A binder for this target, an FHA domain-containing protein from unclassified Nitrospirota, faced a mixed chemical problem. Along the strands and loops of the site, charged and polar groups lay beside hydrophobic side chains, and a nanobody had to accommodate both. The structures and binding outcomes described here all came from computation, and none was measured.

The target sequence: MKRTNKPEDETRIGGPAAPEQKIPSRLQASLVILEGKVPGMEYALTKTYTVIGRDKSADIMPTDSRISRRHAVIVYLDDSYILKDLDSTNGTVMNGAFIKQANLRHGDKFRIGETTFQFVVQENPRNTTYEIE

The starting nanobody: QVQLQESGGGVVGPGGSLRLACAFSGRISSRAVLAWFRQTPGEERDFVAAINLRRGIISYGDFVEGRFTITRDNAKNTVNLQMNFLKPEDTADYYCAALWPTPSGGEETYWGQGTQVTVSS

Here is the predicted structure of the unmutated complex.
């Protein structure tokens, strides 16, 4: 499903602005910290293009001095989540190896700096009963 | 206006047990992490245990080695830390904390006042 995207959140790849791809409301994706200063911390992934870094311009700023100012980005594209390293100083590690880009599936783990994240995504079926909490 | 109050600290012999409780009041984010940290004089606070409220994910610091258990009691609005097989190196001030992300992508943290645990013969 395609939706309007914010121009400033998307790096144009190879040409003119592509059709915007919005995250369907049925998907609820997050990054959960498994190892780091605050294990259990959870950041919602609500944008098509989410920057992780130390700089205030990033969308997620974990407490970790080993993370570059703009370290990595998670991009929602074609019903997939893609993790890309933004030429970070210390790199992005997934499955024990440095990566430049990788697909993220539910349960996948990656490390930037001294922080290990787990990508979690769940689909809220449109007929799911609302939970009161 | 989140407030956190620890209790249950005290003095115990090596190999003993203590149960810490953290009572919280005020509005806590549904995405909060409730955690225990500890601190010895001259050192930074060490992570002890945490529970992610939304997902129920539980984490422990490496030094815990299966000796501590974090639990949540929703009826009492508490998060508890059962500490077994205590060692002298577990002597510290223990702090409860509530943490969650801010809209700007940073972190908001609330601390309790701490409770002293002393393990000595």

Residues are numbered sequentially along each chain, not by an antibody scheme. Each round altered the template, meaning the best design up to that point, and was judged against it.

## Round 1: position 54

Asparagine went in place of Arg54, a CDR2 residue that hydrogen-bonded to target Gln28 and formed a salt bridge with target Glu42. Predicted affinity rose, and the variant became the template. In a shifted pose, Asn54 hydrogen-bonded to Glu42 and lay against it. Binder Arg31 and Arg55 had also been paired with that carboxylate, so a compact, neutral donor may have suited it better than a third positive charge.

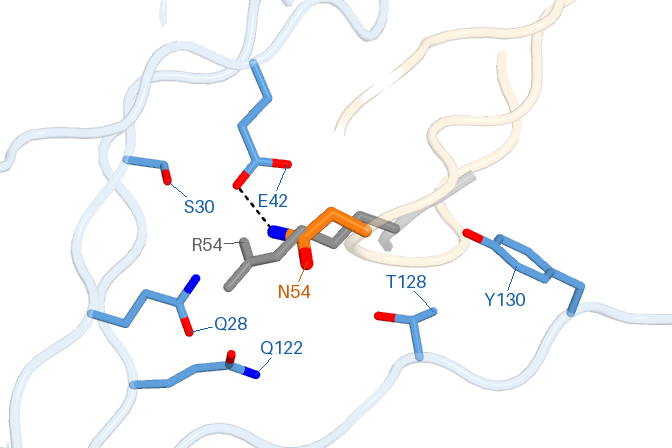
Asparagine in place of Arg54 near target Gln28 and Glu42, with the old side chain gray, the new one orange and target residues blue. Each close-up shows one of several predicted models, with close polar atoms joined by dashes; the text counts only contacts that most of the models share.

## Round 2: positions 54 and 55

This round put leucine in place of Asn54 and asparagine in place of Arg55. Both old residues engaged target Glu42, and Arg55 also reached target Ser30, Val120 and Gln122. The pair was predicted to be severely damaging, and no reliable pose emerged. Removing two polar partners of Glu42 at once was a plausible cause, though neither substitution was tested alone.

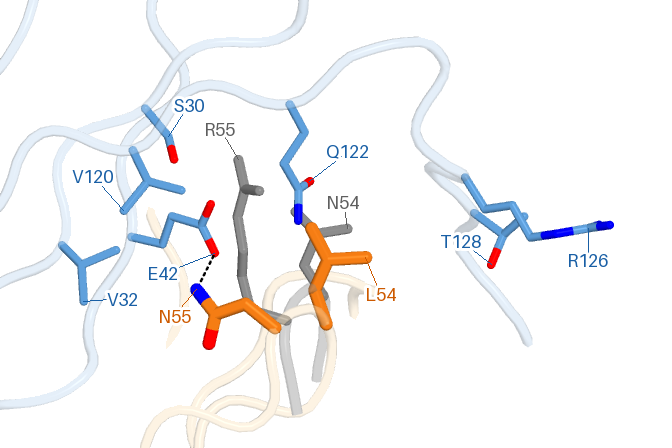
Leucine in place of Asn54 and asparagine in place of Arg55, near target Glu42, Val120 and Gln122.

## Round 3: positions 53 and 105

Phenylalanine went in place of both Leu53, which rested on target Tyr130 from CDR2, and Gly105, which made a main-chain hydrogen bond with target Met61 from CDR3. Predicted affinity fell steeply. The complex could not be modelled with confidence, so crowding by either ring remained only a guess.

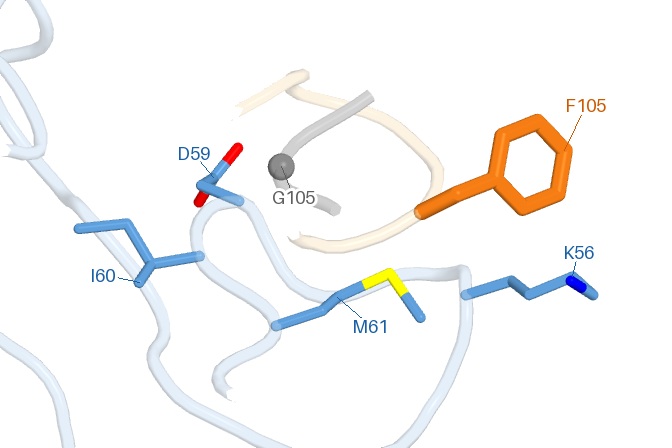
Phenylalanine in place of Gly105, laid onto the template's pose near target Asp59, Ile60 and Met61.

## Round 4: position 99

Tyrosine was tried in place of Leu99, a CDR3 residue that touched only target Val38. This was predicted to strengthen binding greatly, and it was carried forward. Tyr99 covered target Val38, Pro39 and Met41 and hydrogen-bonded to the Pro39 backbone. The pose shifted, bringing binder Val33 against Met41 but breaking binder Arg31's salt bridge. Tyrosine probably fitted because its ring could span the hydrophobic patch while its hydroxyl could satisfy exposed backbone.

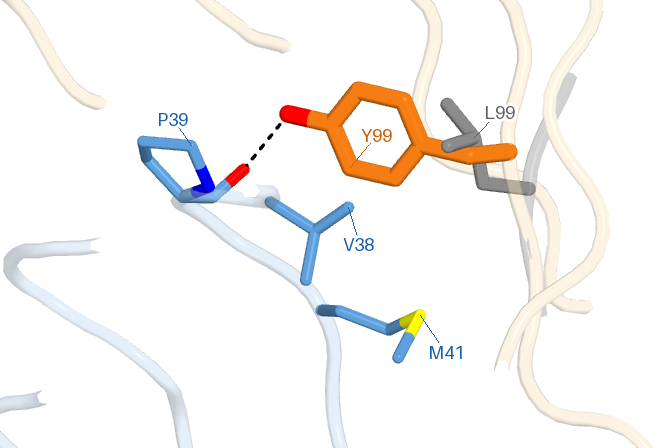
Tyrosine in place of Leu99, beside target Val38, Pro39 and Met41.

## Round 5: positions 105 and 107

CDR3 received tryptophan in place of Gly105 and arginine in place of Glu107. The glycine's backbone had bonded to target Tyr43 and Met61, while the glutamate touched target Val38 and Met41 and hydrogen-bonded to target Thr63. Together they were predicted to weaken binding. Trp105 lay against target Tyr43, Asp59, Ile60 and Met61, and Arg107 kept the hydrophobic contacts, but the hydrogen bonds at both positions disappeared as the pose moved. The added surface apparently did not repay that loss.

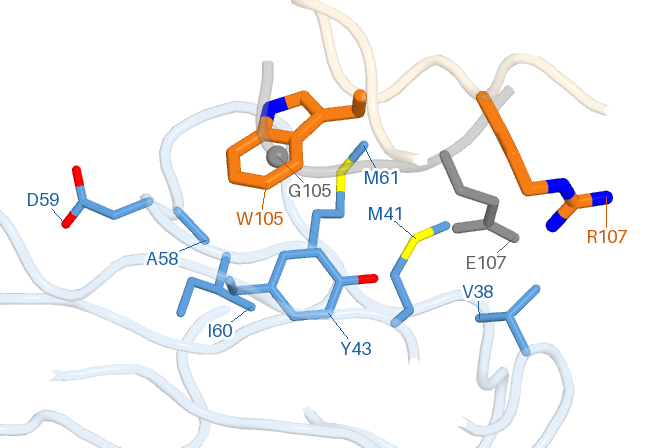
Tryptophan in place of Gly105 and arginine in place of Glu107, near target Met41, Tyr43 and Met61.

## Round 6: positions 99 and 105

Arginine in place of Tyr99, which covered target Val38, Pro39 and Met41, was combined with lysine in place of Gly105, the backbone partner of target Tyr43 and Met61. Predicted affinity fell sharply. Arg99 retained only Val38. Lys105 bonded to the backbone of target Lys56 and Ala58 and touched Met61, but lost the glycine's hydrogen bonds. Disruption at either position could have been responsible.

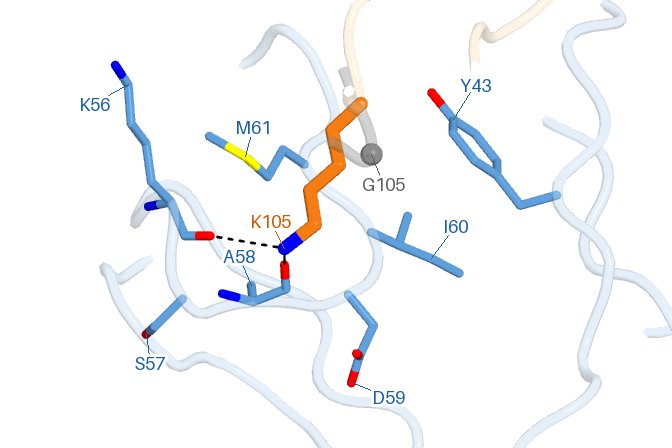
Lysine in place of Gly105, near target Lys56, Ala58 and Met61.

## Round 7: positions 55 and 101

Leucine went in place of Arg55, then salt-bridged to target Glu42, and alanine in place of Pro101, which contacted target Met41 and Tyr43 from CDR3. The combination was predicted to be advantageous and became the template. Leu55 nestled against Glu42 and target Val120, Ala101 kept Tyr43, and in the shifted pose binder Arg31 regained its salt bridge to Glu42. Leucine may have supplied hydrophobic contact while Arg31 balanced the charge, but its share could not be separated from alanine's.

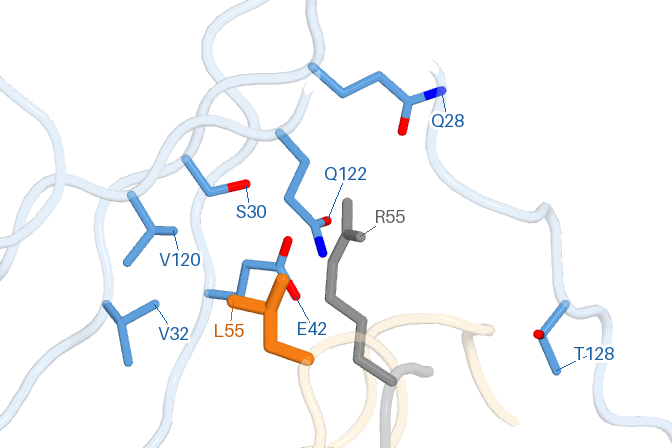
Leucine in place of Arg55, near target Glu42 and Val120.

## Round 8: position 55

Glutamate was placed where Leu55 had lain against target Glu42 and Val120. The substitution was predicted to be highly damaging. Glu55 hydrogen-bonded to target Gln122 but lost both of leucine's contacts, and binder Asn52 lost its bond to the backbone of target Gly40. Repulsion from Glu42 probably compounded the loss of hydrophobic contact.

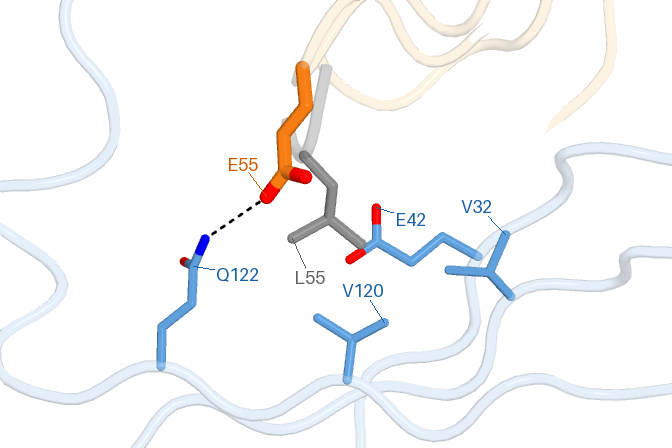
Glutamate in place of Leu55, near target Glu42, Val120 and Gln122.

## Round 9: position 26

CDR1 took leucine in place of Gly26, whose main chain hydrogen-bonded to that of target Ile132. Predicted affinity hardly moved, and the template stood. Leu26 made no persistent target contact, suggesting that this bond near the target's terminus contributed little.

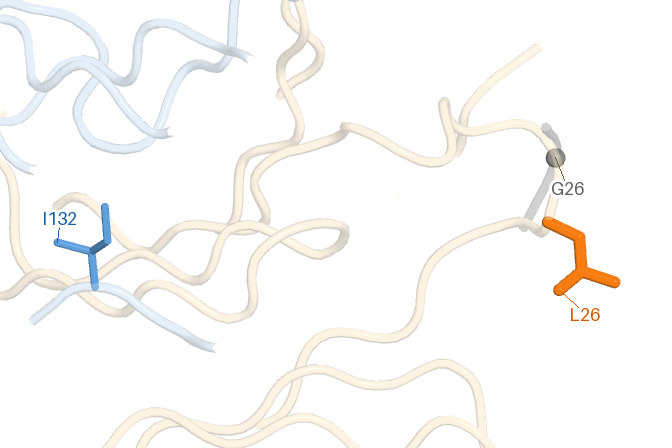
Leucine in place of Gly26, near target Ile132.

## Round 10: position 104

Leucine went in place of Ser104, a CDR3 residue that only grazed target Ala58, Asp59 and Met61. It was predicted to be tolerated, without a gain worth keeping. Leu104 skimmed the same residues, probably too distant to bury its side chain.

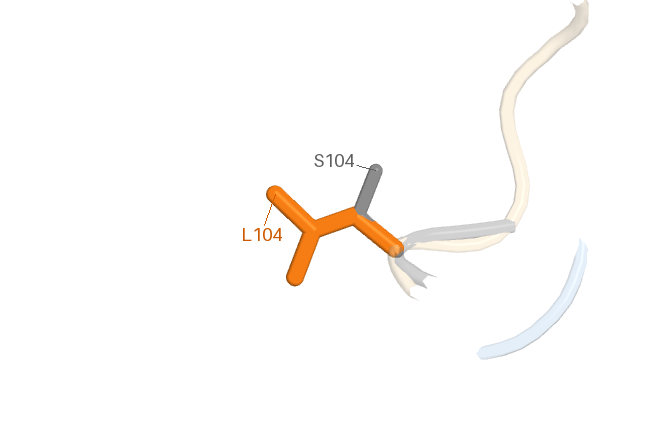
Leucine in place of Ser104, with no target residue close enough to be drawn.

## Round 11: position 31

Proline was tested in place of Arg31, which reached from CDR1 to touch target Ala44 and form a salt bridge with target Glu42. Predicted binding stayed about level, and the template was retained. Pro31 still touched Glu42 in a shifted pose, so the salt bridge appeared dispensable, weakening the charge-balance explanation for round 7.

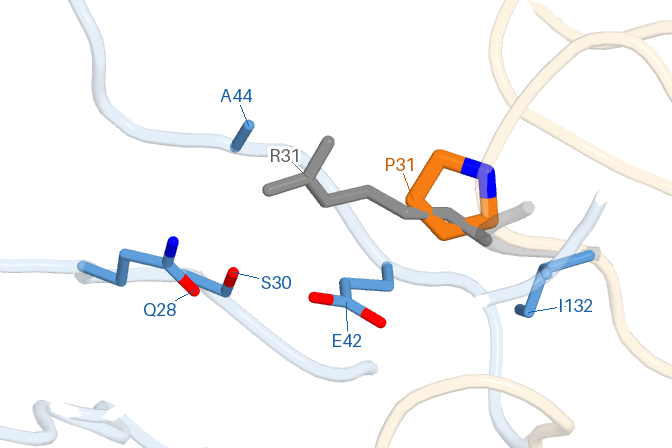
Proline in place of Arg31, near target Glu42 and Ala44.

## Round 12: position 99

Leucine returned in place of Tyr99, the residue spanning target Val38, Pro39 and Met41. This was predicted to weaken binding. Leu99 reached only Val38 and made no hydrogen bond to Pro39, supporting the idea that tyrosine's reach and polar tip mattered.

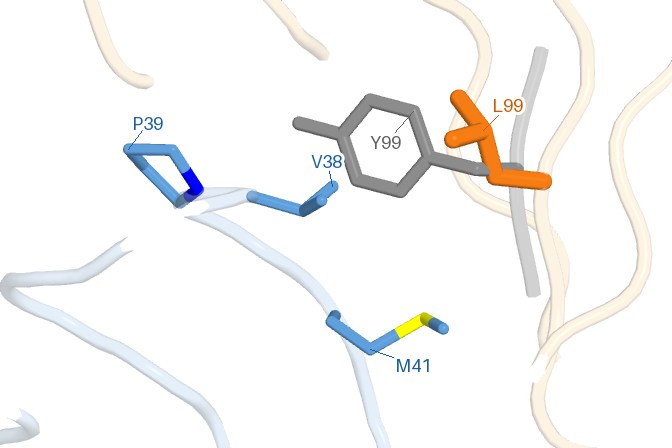
Leucine in place of Tyr99, beside target Val38, Pro39 and Met41.

## Round 13: position 31

Lysine went in place of Arg31, the partner of target Glu42 and Ala44. Predicted affinity was essentially unchanged, so arginine stayed. Lys31 kept the salt bridge but lost Ala44. Considered alongside proline, this suggested a permissive position.

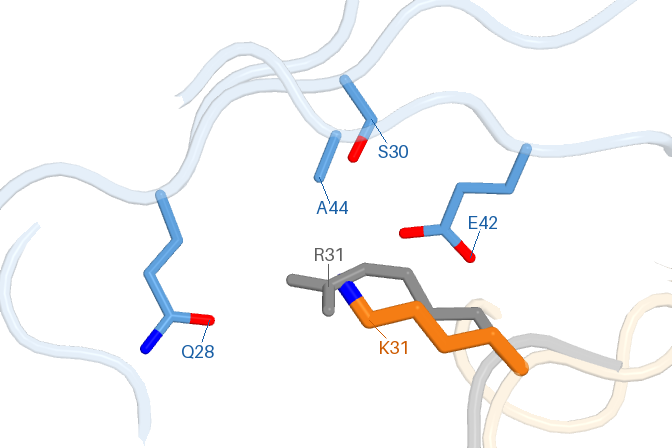
Lysine in place of Arg31, near target Glu42 and Ala44.

## Round 14: position 30

Arginine was introduced in place of the binder's Ser30, which brushed target Thr128, Thr129 and Tyr130 from CDR1. The substitution was predicted to be neutral and was not kept. Arg30 merely skirted target Gln28, apparently finding no firm partner.

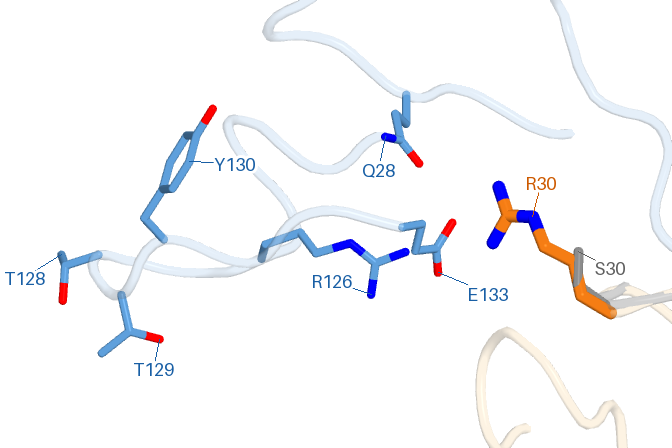
Arginine in place of binder Ser30, near target Gln28, Thr128, Thr129 and Tyr130.

## Round 15: position 55

Tryptophan went in place of Leu55, which sat against target Glu42 and Val120. Predicted affinity fell. Trp55 hydrogen-bonded to Glu42 and contacted target His106, Val120, Val121 and Gln122, while binder Arg31 lost target Ala44. These contacts did not explain the decline, although the bulky ring may have fitted less comfortably.

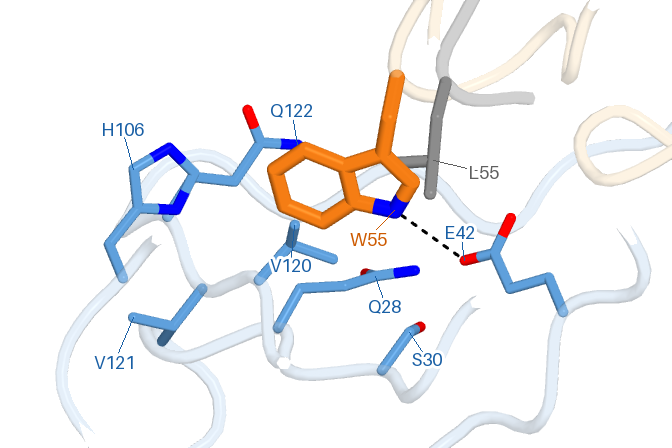
Tryptophan in place of Leu55, near target Glu42, His106, Val120 and Gln122.

## What the target wanted

The best design was the one from round 7, carrying Asn54, Leu55, Tyr99 and Ala101. It had a confidently modelled interface and far higher predicted affinity than the starting nanobody.

Its sequence: QVQLQESGGGVVGPGGSLRLACAFSGRISSRAVLAWFRQTPGEERDFVAAINLNLGIISYGDFVEGRFTITRDNAKNTVNLQMNFLKPEDTADYYCAAYWATPSGGEETYWGQGTQVTVSS

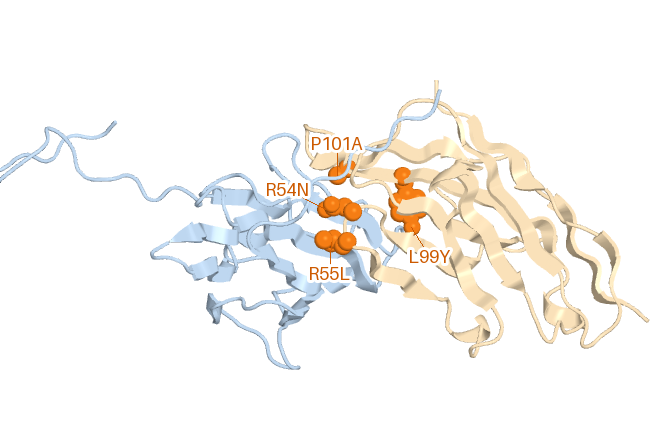
The final complex, with the target pale blue, the binder pale orange and the side chains that differ from the start as orange spheres.

The predictions most clearly favored tyrosine at binder position 99, covering target Val38, Pro39 and Met41 and bonding to the backbone there. Around target Glu42, they favored a small neutral hydrogen-bond donor at binder position 54 and a medium-sized aliphatic side chain at 55 that also reached target Val120. Binder Asn52 bonded to Glu42 and target Gly40 but was never varied, and Ala101, against target Tyr43, was never tested alone.

The predictions argued against an acid or a bulky ring at position 55. They also favored keeping Gly105 and its main-chain bond to target Met61, although every replacement there came with a second substitution. Binder positions 26, 30, 31 and 104 accepted what was tried but offered no predicted gain.